User: The target is a DNA-binding transcriptional regulator of the MerR family, or possibly one domain of it.

Target sequence: MRIGDLSARTGASTRALRYYEDQGLLTSTRSAGGHRRYTEADVDRVRYLQRLYLAGLSSQTILTLLPWCLSTPTPDNTDAAFARMSEEREKLDAHIAELSRTRDSLDELIAGNRAFRESHAW

Starting binder, an 86-residue minibinder: SKEAVIRIFEEAADALENLNDDELQEFFAKFDNPETFEDFEGSPDGFYFRLFENHLMIVINDSSLSDEEVKEKLKDYAKKLIAQLQ

Structure prediction before any mutation:
Amino acid sequence: MRIGDLSARTGASTRALRYYEDQGLLTSTRSAGGHRRYTEADVDRVRYLQRLYLAGLSSQTILTLLPWCLSTPTPDNTDAAFARMSEEREKLDAHIAELSRTRDSLDELIAGNRAFRESHAW
Amino acid sequence: SKEAVIRIFEEAADALENLNDDELQEFFAKFDNPETFEDFEGSPDGFYFRLFENHLMIVINDSSLSDEEVKEKLKDYAKKLIAQLQ
Repeated sequence: MRIGDLSARTGASTRALRYYEDQGLLTSTRSAGGHRRYTEADVDRVRYLQRLYLAGLSSQTILTLLPWCLSTPTPDNTDAAFARMSEEREKLDAHIAELSRTRDSLDELIAGNRAFRESHAW
Repeated sequence: SKEAVIRIFEEAADALENLNDDELQEFFAKFDNPETFEDFEGSPDGFYFRLFENHLMIVINDSSLSDEEVKEKLKDYAKKLIAQLQ
């Protein structure tokens, strides 16, 4: 199928599909006219890439996961993927905790402002 | 430093004005690659590059946007992050 068909089947933009190919996440063949061609397996591959991006993974991280998720899985590459995804989860948890502390500090300031407002005759 | 992060986003916003298709793909690769900003790893300021990267991937994938709309949204988001840093 052509890039436009793959785009329509997956909902991915053609610029995203070109980007996936440039990053080594997607591979096309070329027709005699030089047009990119894709297979039915590429539909599933693009849909899986979209799931990984929705999880907040970078293209570089996804590329390190390819042996497990899009090739022949082995115990070693399965464990390597687990370790890599767990590392990314830990980084995300740390950022969430930091943002939560910032929000809580602002909430305390807001509460103090409202208490001050209520305790004063203006 | 916040000033160094601001300069990087200002340069990104300026670059987005006139990129052709190949230059736009190179822009995506630059800001999707955490090695580009490794000097900011472990810094609270480095979190802003993660925010930009996440937004970049959302915008790249949005099939309702033209390439010109993609450049405009990325430029606007870079300016938004600059405003948060100031």

Where is the site?

Model: It spans the target's helix bearing R15 and Y19, the loop just before it, the stretch from Y53 to Q60, and a helical face around E88 and H95. The structures and binding effects here are a model's predictions, plausible but never measured.

User: In each trial, the mutated residues are the binder's and the partners they touch are the target's. Take D21Q/Q25D/D62W/S63N. D21 grazes R18, Q25 rests on Y19 and hydrogen-bonds to the backbones of R15 and Y19, D62's backbone bonds to R15, and S63 lies against S13. Is this predicted to favour binding or disfavour it?

Model: It strongly disfavours it, and the model cannot place the variant reliably. Shortening Q25 may break its hydrogen bonds, but any of the mutations could be responsible.

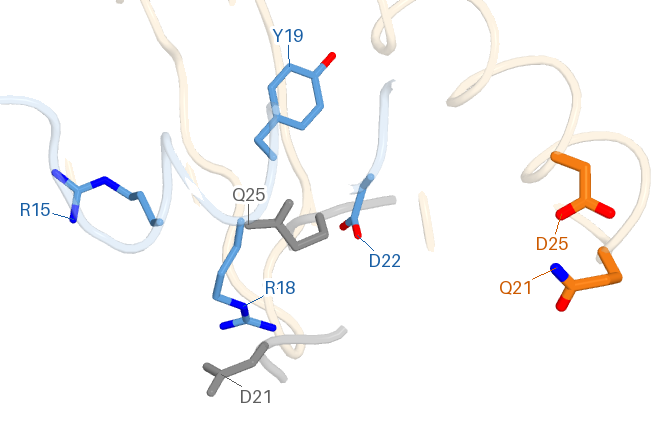
Q25D and D21Q, overlaid on the earlier pose near target R15, R18 and Y19, with old side chains gray, new ones orange and target residues blue. Each close-up shows one of several predicted models, with close polar atoms joined by dashes; the text follows the consensus of the predictions, so the two can differ.

User: N54, in helix 4, just brushes G56. How would binding shift with N54R?

Model: It would probably not shift. The arginine finds no lasting partner in this pose, so the starting design remains the running best.

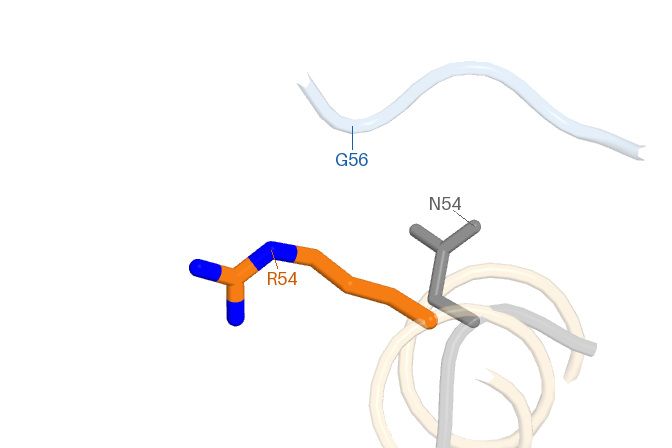
N54R beside target G56.

User: S66 sits in a loop, in slight contact with R15. Would an S66E variant beat the running best?

Model: Probably not; it would fall far short, with no dependable binding pose. Glutamate near arginine sounds attractive, and the contacts do not explain the result.

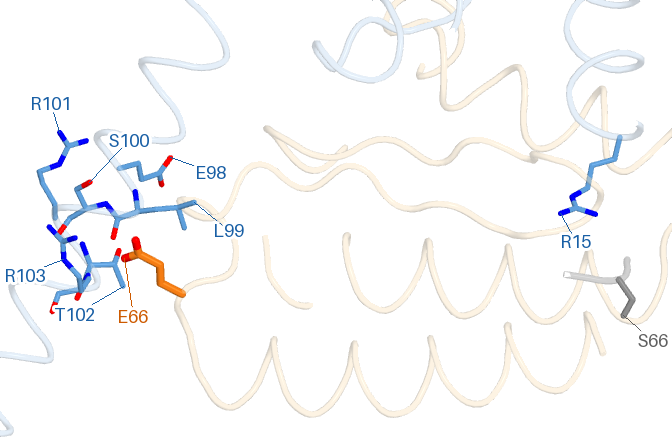
S66E overlaid on the earlier pose, with target R15 and E98 to R103.

User: Binder D22 forms a salt bridge with R18, F28 lies against R15 and Y19, N33 grazes Q60, and N61 hydrogen-bonds to Y20. Does D22R/F28Y/N33R/N61T cost us any binding?

Model: Yes, a large loss is predicted, and the binder's placement becomes uncertain. D22R could turn attraction to R18 into repulsion, though its effect is not isolated.

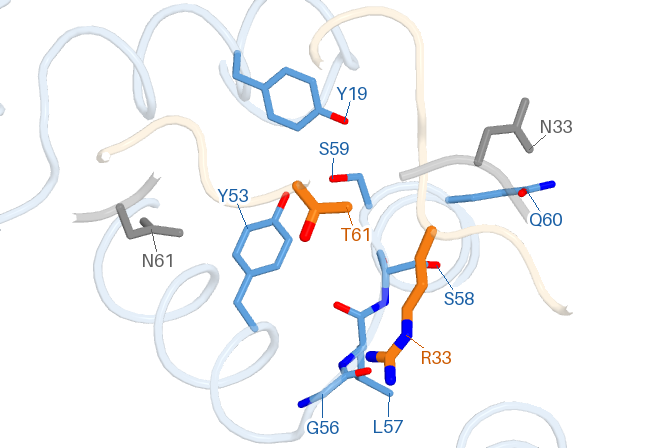
N61T and N33R overlaid on the earlier pose, with target Y19, Y53 and G56 to Q60.

User: Would N61E alone, changing that partner of Y20, likely compromise the binder's hold?

Model: Yes, likely severely; no convincing complex emerges. Glutamate is longer than asparagine and charged, so this spot may lack the room or the water exposure it needs.

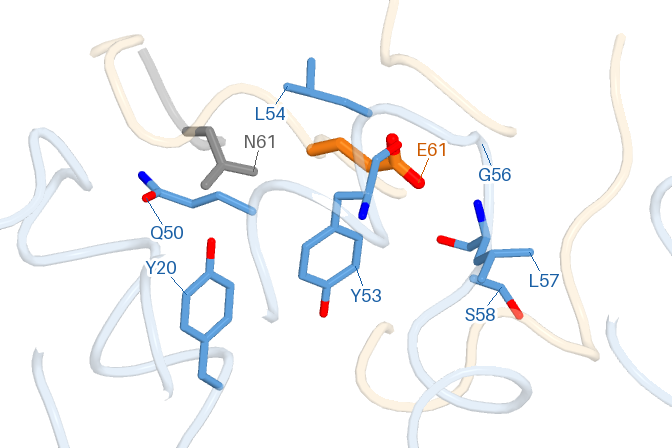
N61E overlaid on the earlier pose, with target Y20, Q50, Y53 and L54.

User: A29 brushes Y19 and Q23, and M57 nestles against Y19 and Y53. I60 touches A16 and bonds through its backbone to S13 and R15, as D62 does to R15. Does A29I/M57L/I60W/D62Q favour binding or disfavour it?

Model: The prediction is heavily against it, and the docking is unreliable. Tryptophan may crowd a close backbone approach, or branched leucine may fit the tyrosines less well than flexible methionine.

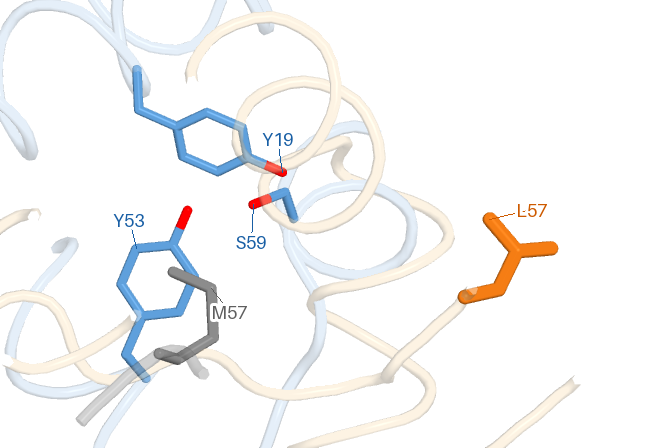
M57L overlaid on the earlier pose, with target Y19, Y53 and S59.

User: How would binding shift with F28K/E35D/D62T/L65K? F28 contacts R15 and Y19, E35 skims Q60, and the backbones of D62 and L65 bond to R15.

Model: It would likely weaken greatly, and the model settles on no clear arrangement. The new lysines would bring positive charge near R15, which is one possible cause.

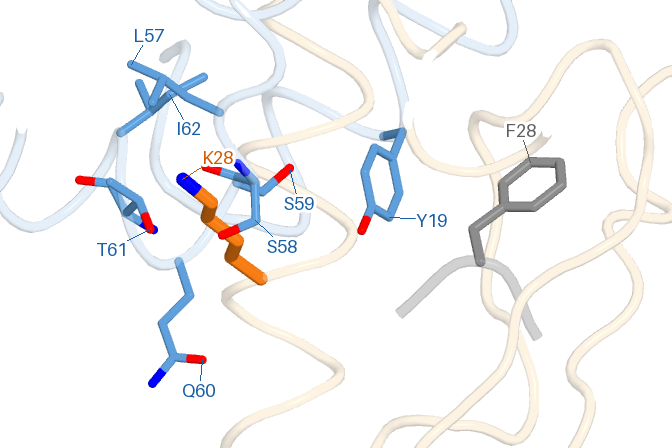
F28K overlaid on the earlier pose, with target Y19 and L57 to I62.

User: Suppose only F28I were made, at that helix 2 contact with R15 and Y19. Would it beat the running best?

Model: Most likely, yes, by a wide margin, and it becomes the running best. I28 keeps the contact with Y19 and leaves R15. Binder N61 gains contacts with target A12 and Q50 and a backbone hydrogen bond with S13, while Q25 loses its bond to Y19's backbone and I60 leaves A16. The smaller hydrophobic side chain seems to let the binder reseat against the target's loop.

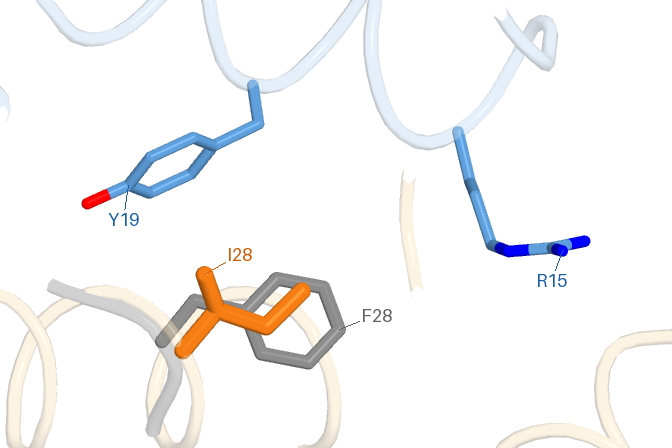
F28I with target R15 and Y19.

User: D32 touches and hydrogen-bonds to Y19 and S59, and E53 lies against S58. N61 bonds to Y20 and S13 and touches A12 and Q50, while L65's backbone bonds to R15. Does D32V/E53Q/N61H/L65A cost us anything?

Model: Yes, much of the predicted binding is lost, along with any trustworthy pose. Valine cannot make D32's side-chain hydrogen bonds and histidine may crowd position 61, but their effects cannot be separated.

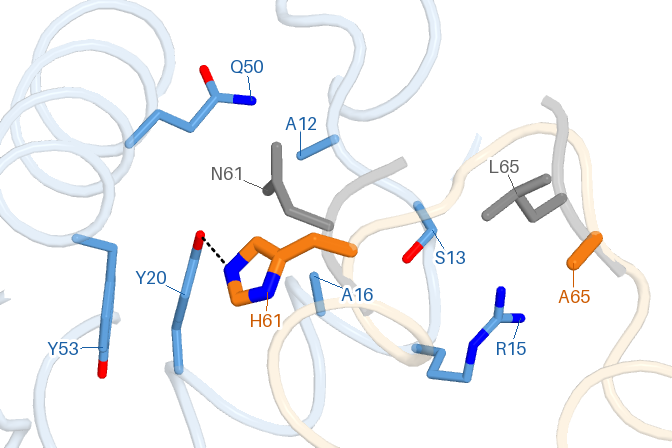
N61H and L65A, with target A12, S13, R15, Y20 and Q50.

User: Would I28R/R50M/S63T/L65I likely compromise the hold? I28 rests on Y19, and binder R50 pairs with E88 and touches L92. S63 bonds to G11 and meets S13, and L65's backbone bonds to R15.

Model: Yes, likely by a great deal, leaving the complex poorly defined. Methionine cannot form the salt bridge, and arginine puts a charge at a hydrophobic contact; either might contribute.

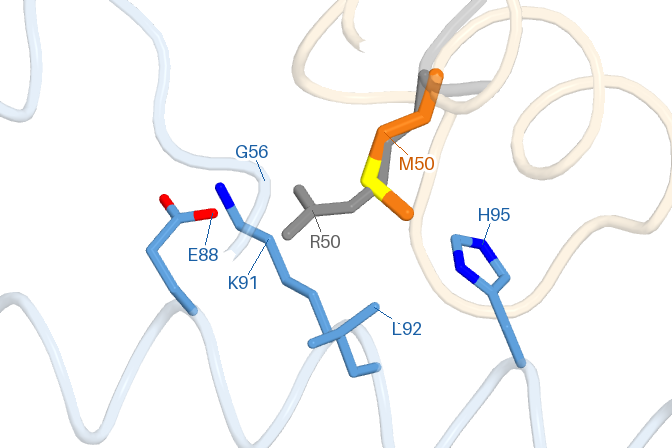
R50M overlaid on the earlier pose, with target E88, K91, L92 and H95.

User: F47 leans on H95, D62's backbone bonds to R15, S63 engages G11 and S13, and D67 forms a salt bridge with R15. Does F47M/D62N/S63G/D67E favour binding or disfavour it?

Model: It is predicted to disfavour it sharply, although N62 and E67 preserve the links to R15. M47 meets L99 instead of H95, G63 keeps only its backbone bond to G11, and N61 leaves Q50. Lost packing or a floppier loop could account for the drop.

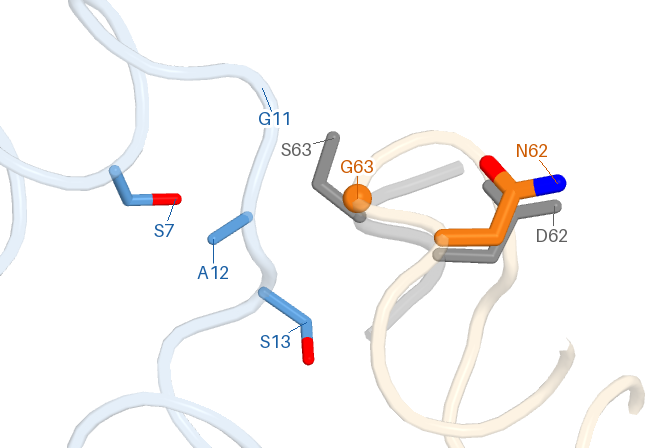
S63G and D62N, with target S7, G11, A12 and S13.

User: With I28 in place, N54 lightly touches Y53, L54 and G56. How would binding shift if the binder took on N54R now?

Model: It would probably strengthen, and this becomes the running best. Binder R54 hydrogen-bonds to the backbone of target L54 and lies along L54 and G56. The same mutation was neutral earlier, so the reseating with F28I presumably brings that backbone within useful reach.

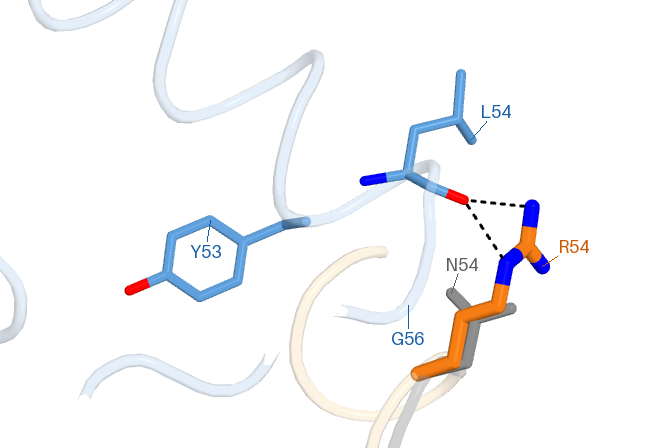
N54R with target Y53, L54 and G56.

User: P34 grazes S58 and Q60, E41 grazes K91, and E53 rests on S58. N61 bonds to S13, Y20 and Q50 and touches A12. Would P34V/E41H/E53P/N61G beat the running best?

Model: Probably not; it would fall far short. V34 and P53 have no stable partners, H41 meets K91, and G61 retains only the backbone bond to S13. F47, R50 and I60 gain contacts, while S63 loses a bond to G11. Proline and glycine both tend to destabilise helices, so helix 4 may suffer.

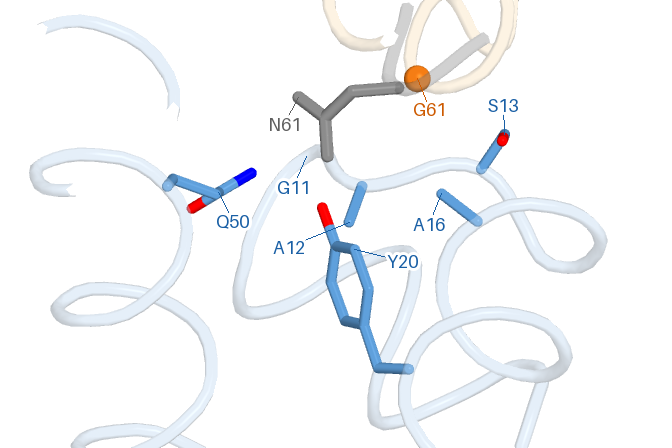
N61G with target A12, S13, Y20 and Q50.

User: L24, in helix 2, has no consistent contact with the target. Does L24F cost us anything?

Model: No cost is predicted, and no gain. Phenylalanine does not engage the target either, so the running best keeps leucine.

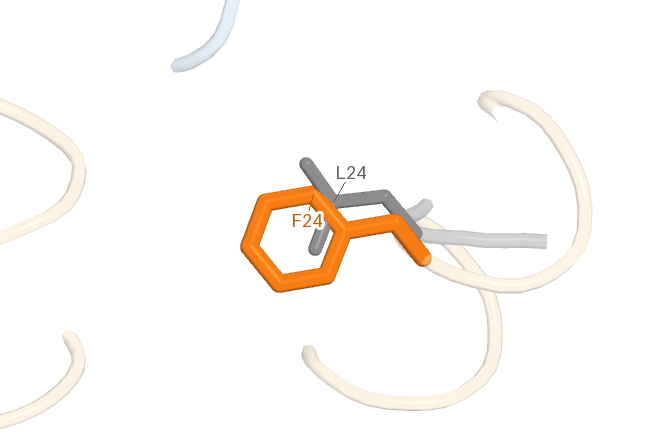
L24F, with no target residue near enough to be drawn.

User: The loop residue S43 also lacks a regular partner. Would S43T likely compromise the hold?

Model: Unlikely; the hold probably stays the same. Threonine only brushes H95, apparently too lightly to matter, and is not carried forward.

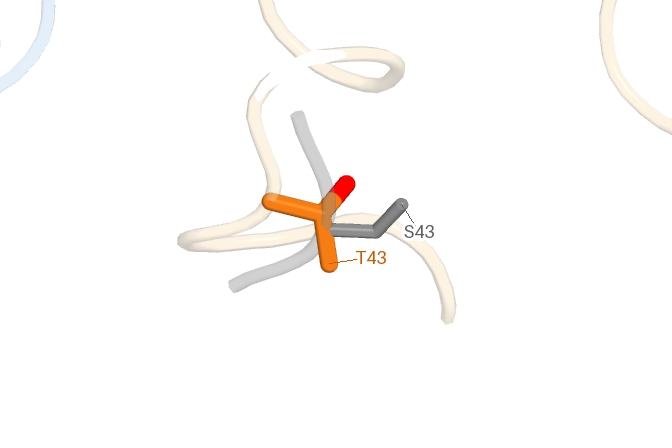
S43T, with no target residue close enough to show.

User: K2 and T36 make no lasting target contact, P44 grazes E98, and N61 still engages A12, S13, Y20 and Q50. Does K2R/T36N/P44T/N61A favour binding or disfavour it?

Model: It favours it in the prediction, and the whole set joins the running best. T44 touches and hydrogen-bonds to E98, while R2 and N36 stay clear of the target. A61 keeps only the backbone bond to S13, so asparagine's side-chain contacts are dispensable here. The new hydroxyl and alanine's liking for helices may both help, but neither is tested alone.

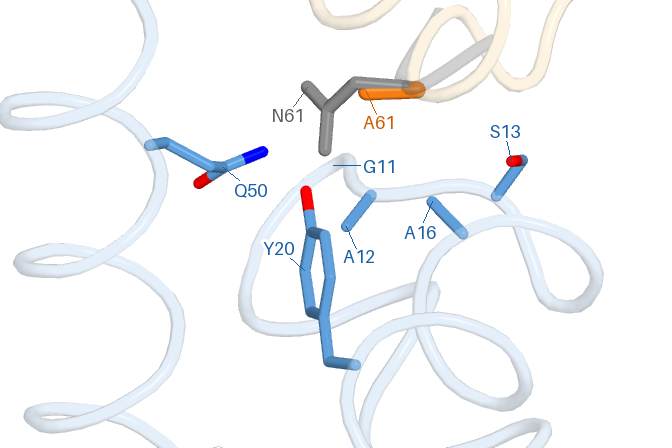
N61A with target A12, S13, Y20 and Q50.

User: D32 lies against Y19 and S59, hydrogen-bonding to both and to S59's backbone. How would binding shift with D32H?

Model: It would likely weaken a great deal. H32 still bonds to both residues, but loses the backbone bond and the close fit with S59. Binder P34 also leaves S58, and R54 no longer rests on L54. A compact carboxylate seems to suit this spot better than a bulkier ring.

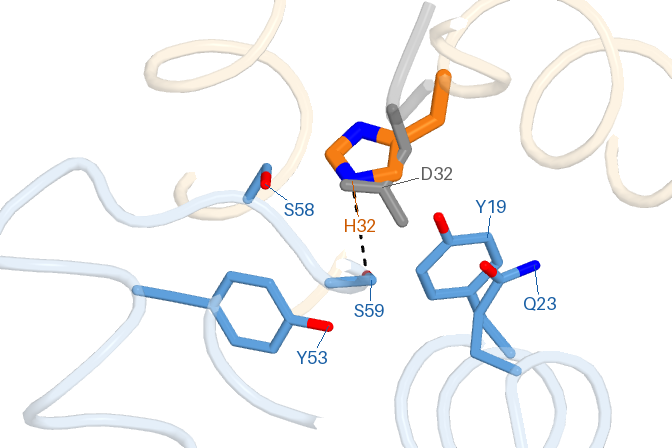
D32H with target Y19, Q23, Y53, S58 and S59.

User: Which design is best overall?

Model: The one carrying K2R/F28I/T36N/P44T/N54R/N61A. It is predicted to bind far better than the start, and the model is confident of its interface.

Final sequence: SREAVIRIFEEAADALENLNDDELQEFIAKFDNPENFEDFEGSTDGFYFRLFERHLMIVIADSSLSDEEVKEKLKDYAKKLIAQLQ

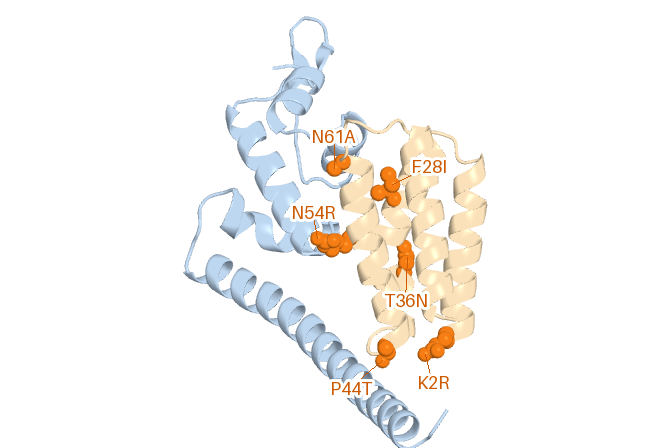
The final complex, with the target pale blue, the binder pale orange and the side chains that differ from the start as orange spheres.

User: What does this target want from a binder?

Model: The predictions favour surrounding target Y19 with binder Q25, I28, M57 and D32. Single mutations give the clearest evidence: isoleucine over phenylalanine at 28, aspartate over histidine at 32, and, once I28 is present, arginine at 54 to reach the backbone of target L54.

The favoured design holds target S13 and R15 through backbone bonds from binder positions 60 to 62 and 65, with D67 balancing R15's charge. Alanine serves at 61. Along the target's distant helix, binder E41 pairs with K91, R50 with E88 and T44 with E98, while F47 covers L92 and H95, though none of these is tested alone.

The predictions argue against glutamate at 61 or 66 and histidine at 32. More tentatively, since these come from combined mutations, they discourage positive charge at 28, proline or glycine within helix 4, and extra bulk where the binder's backbone meets S13 and R15.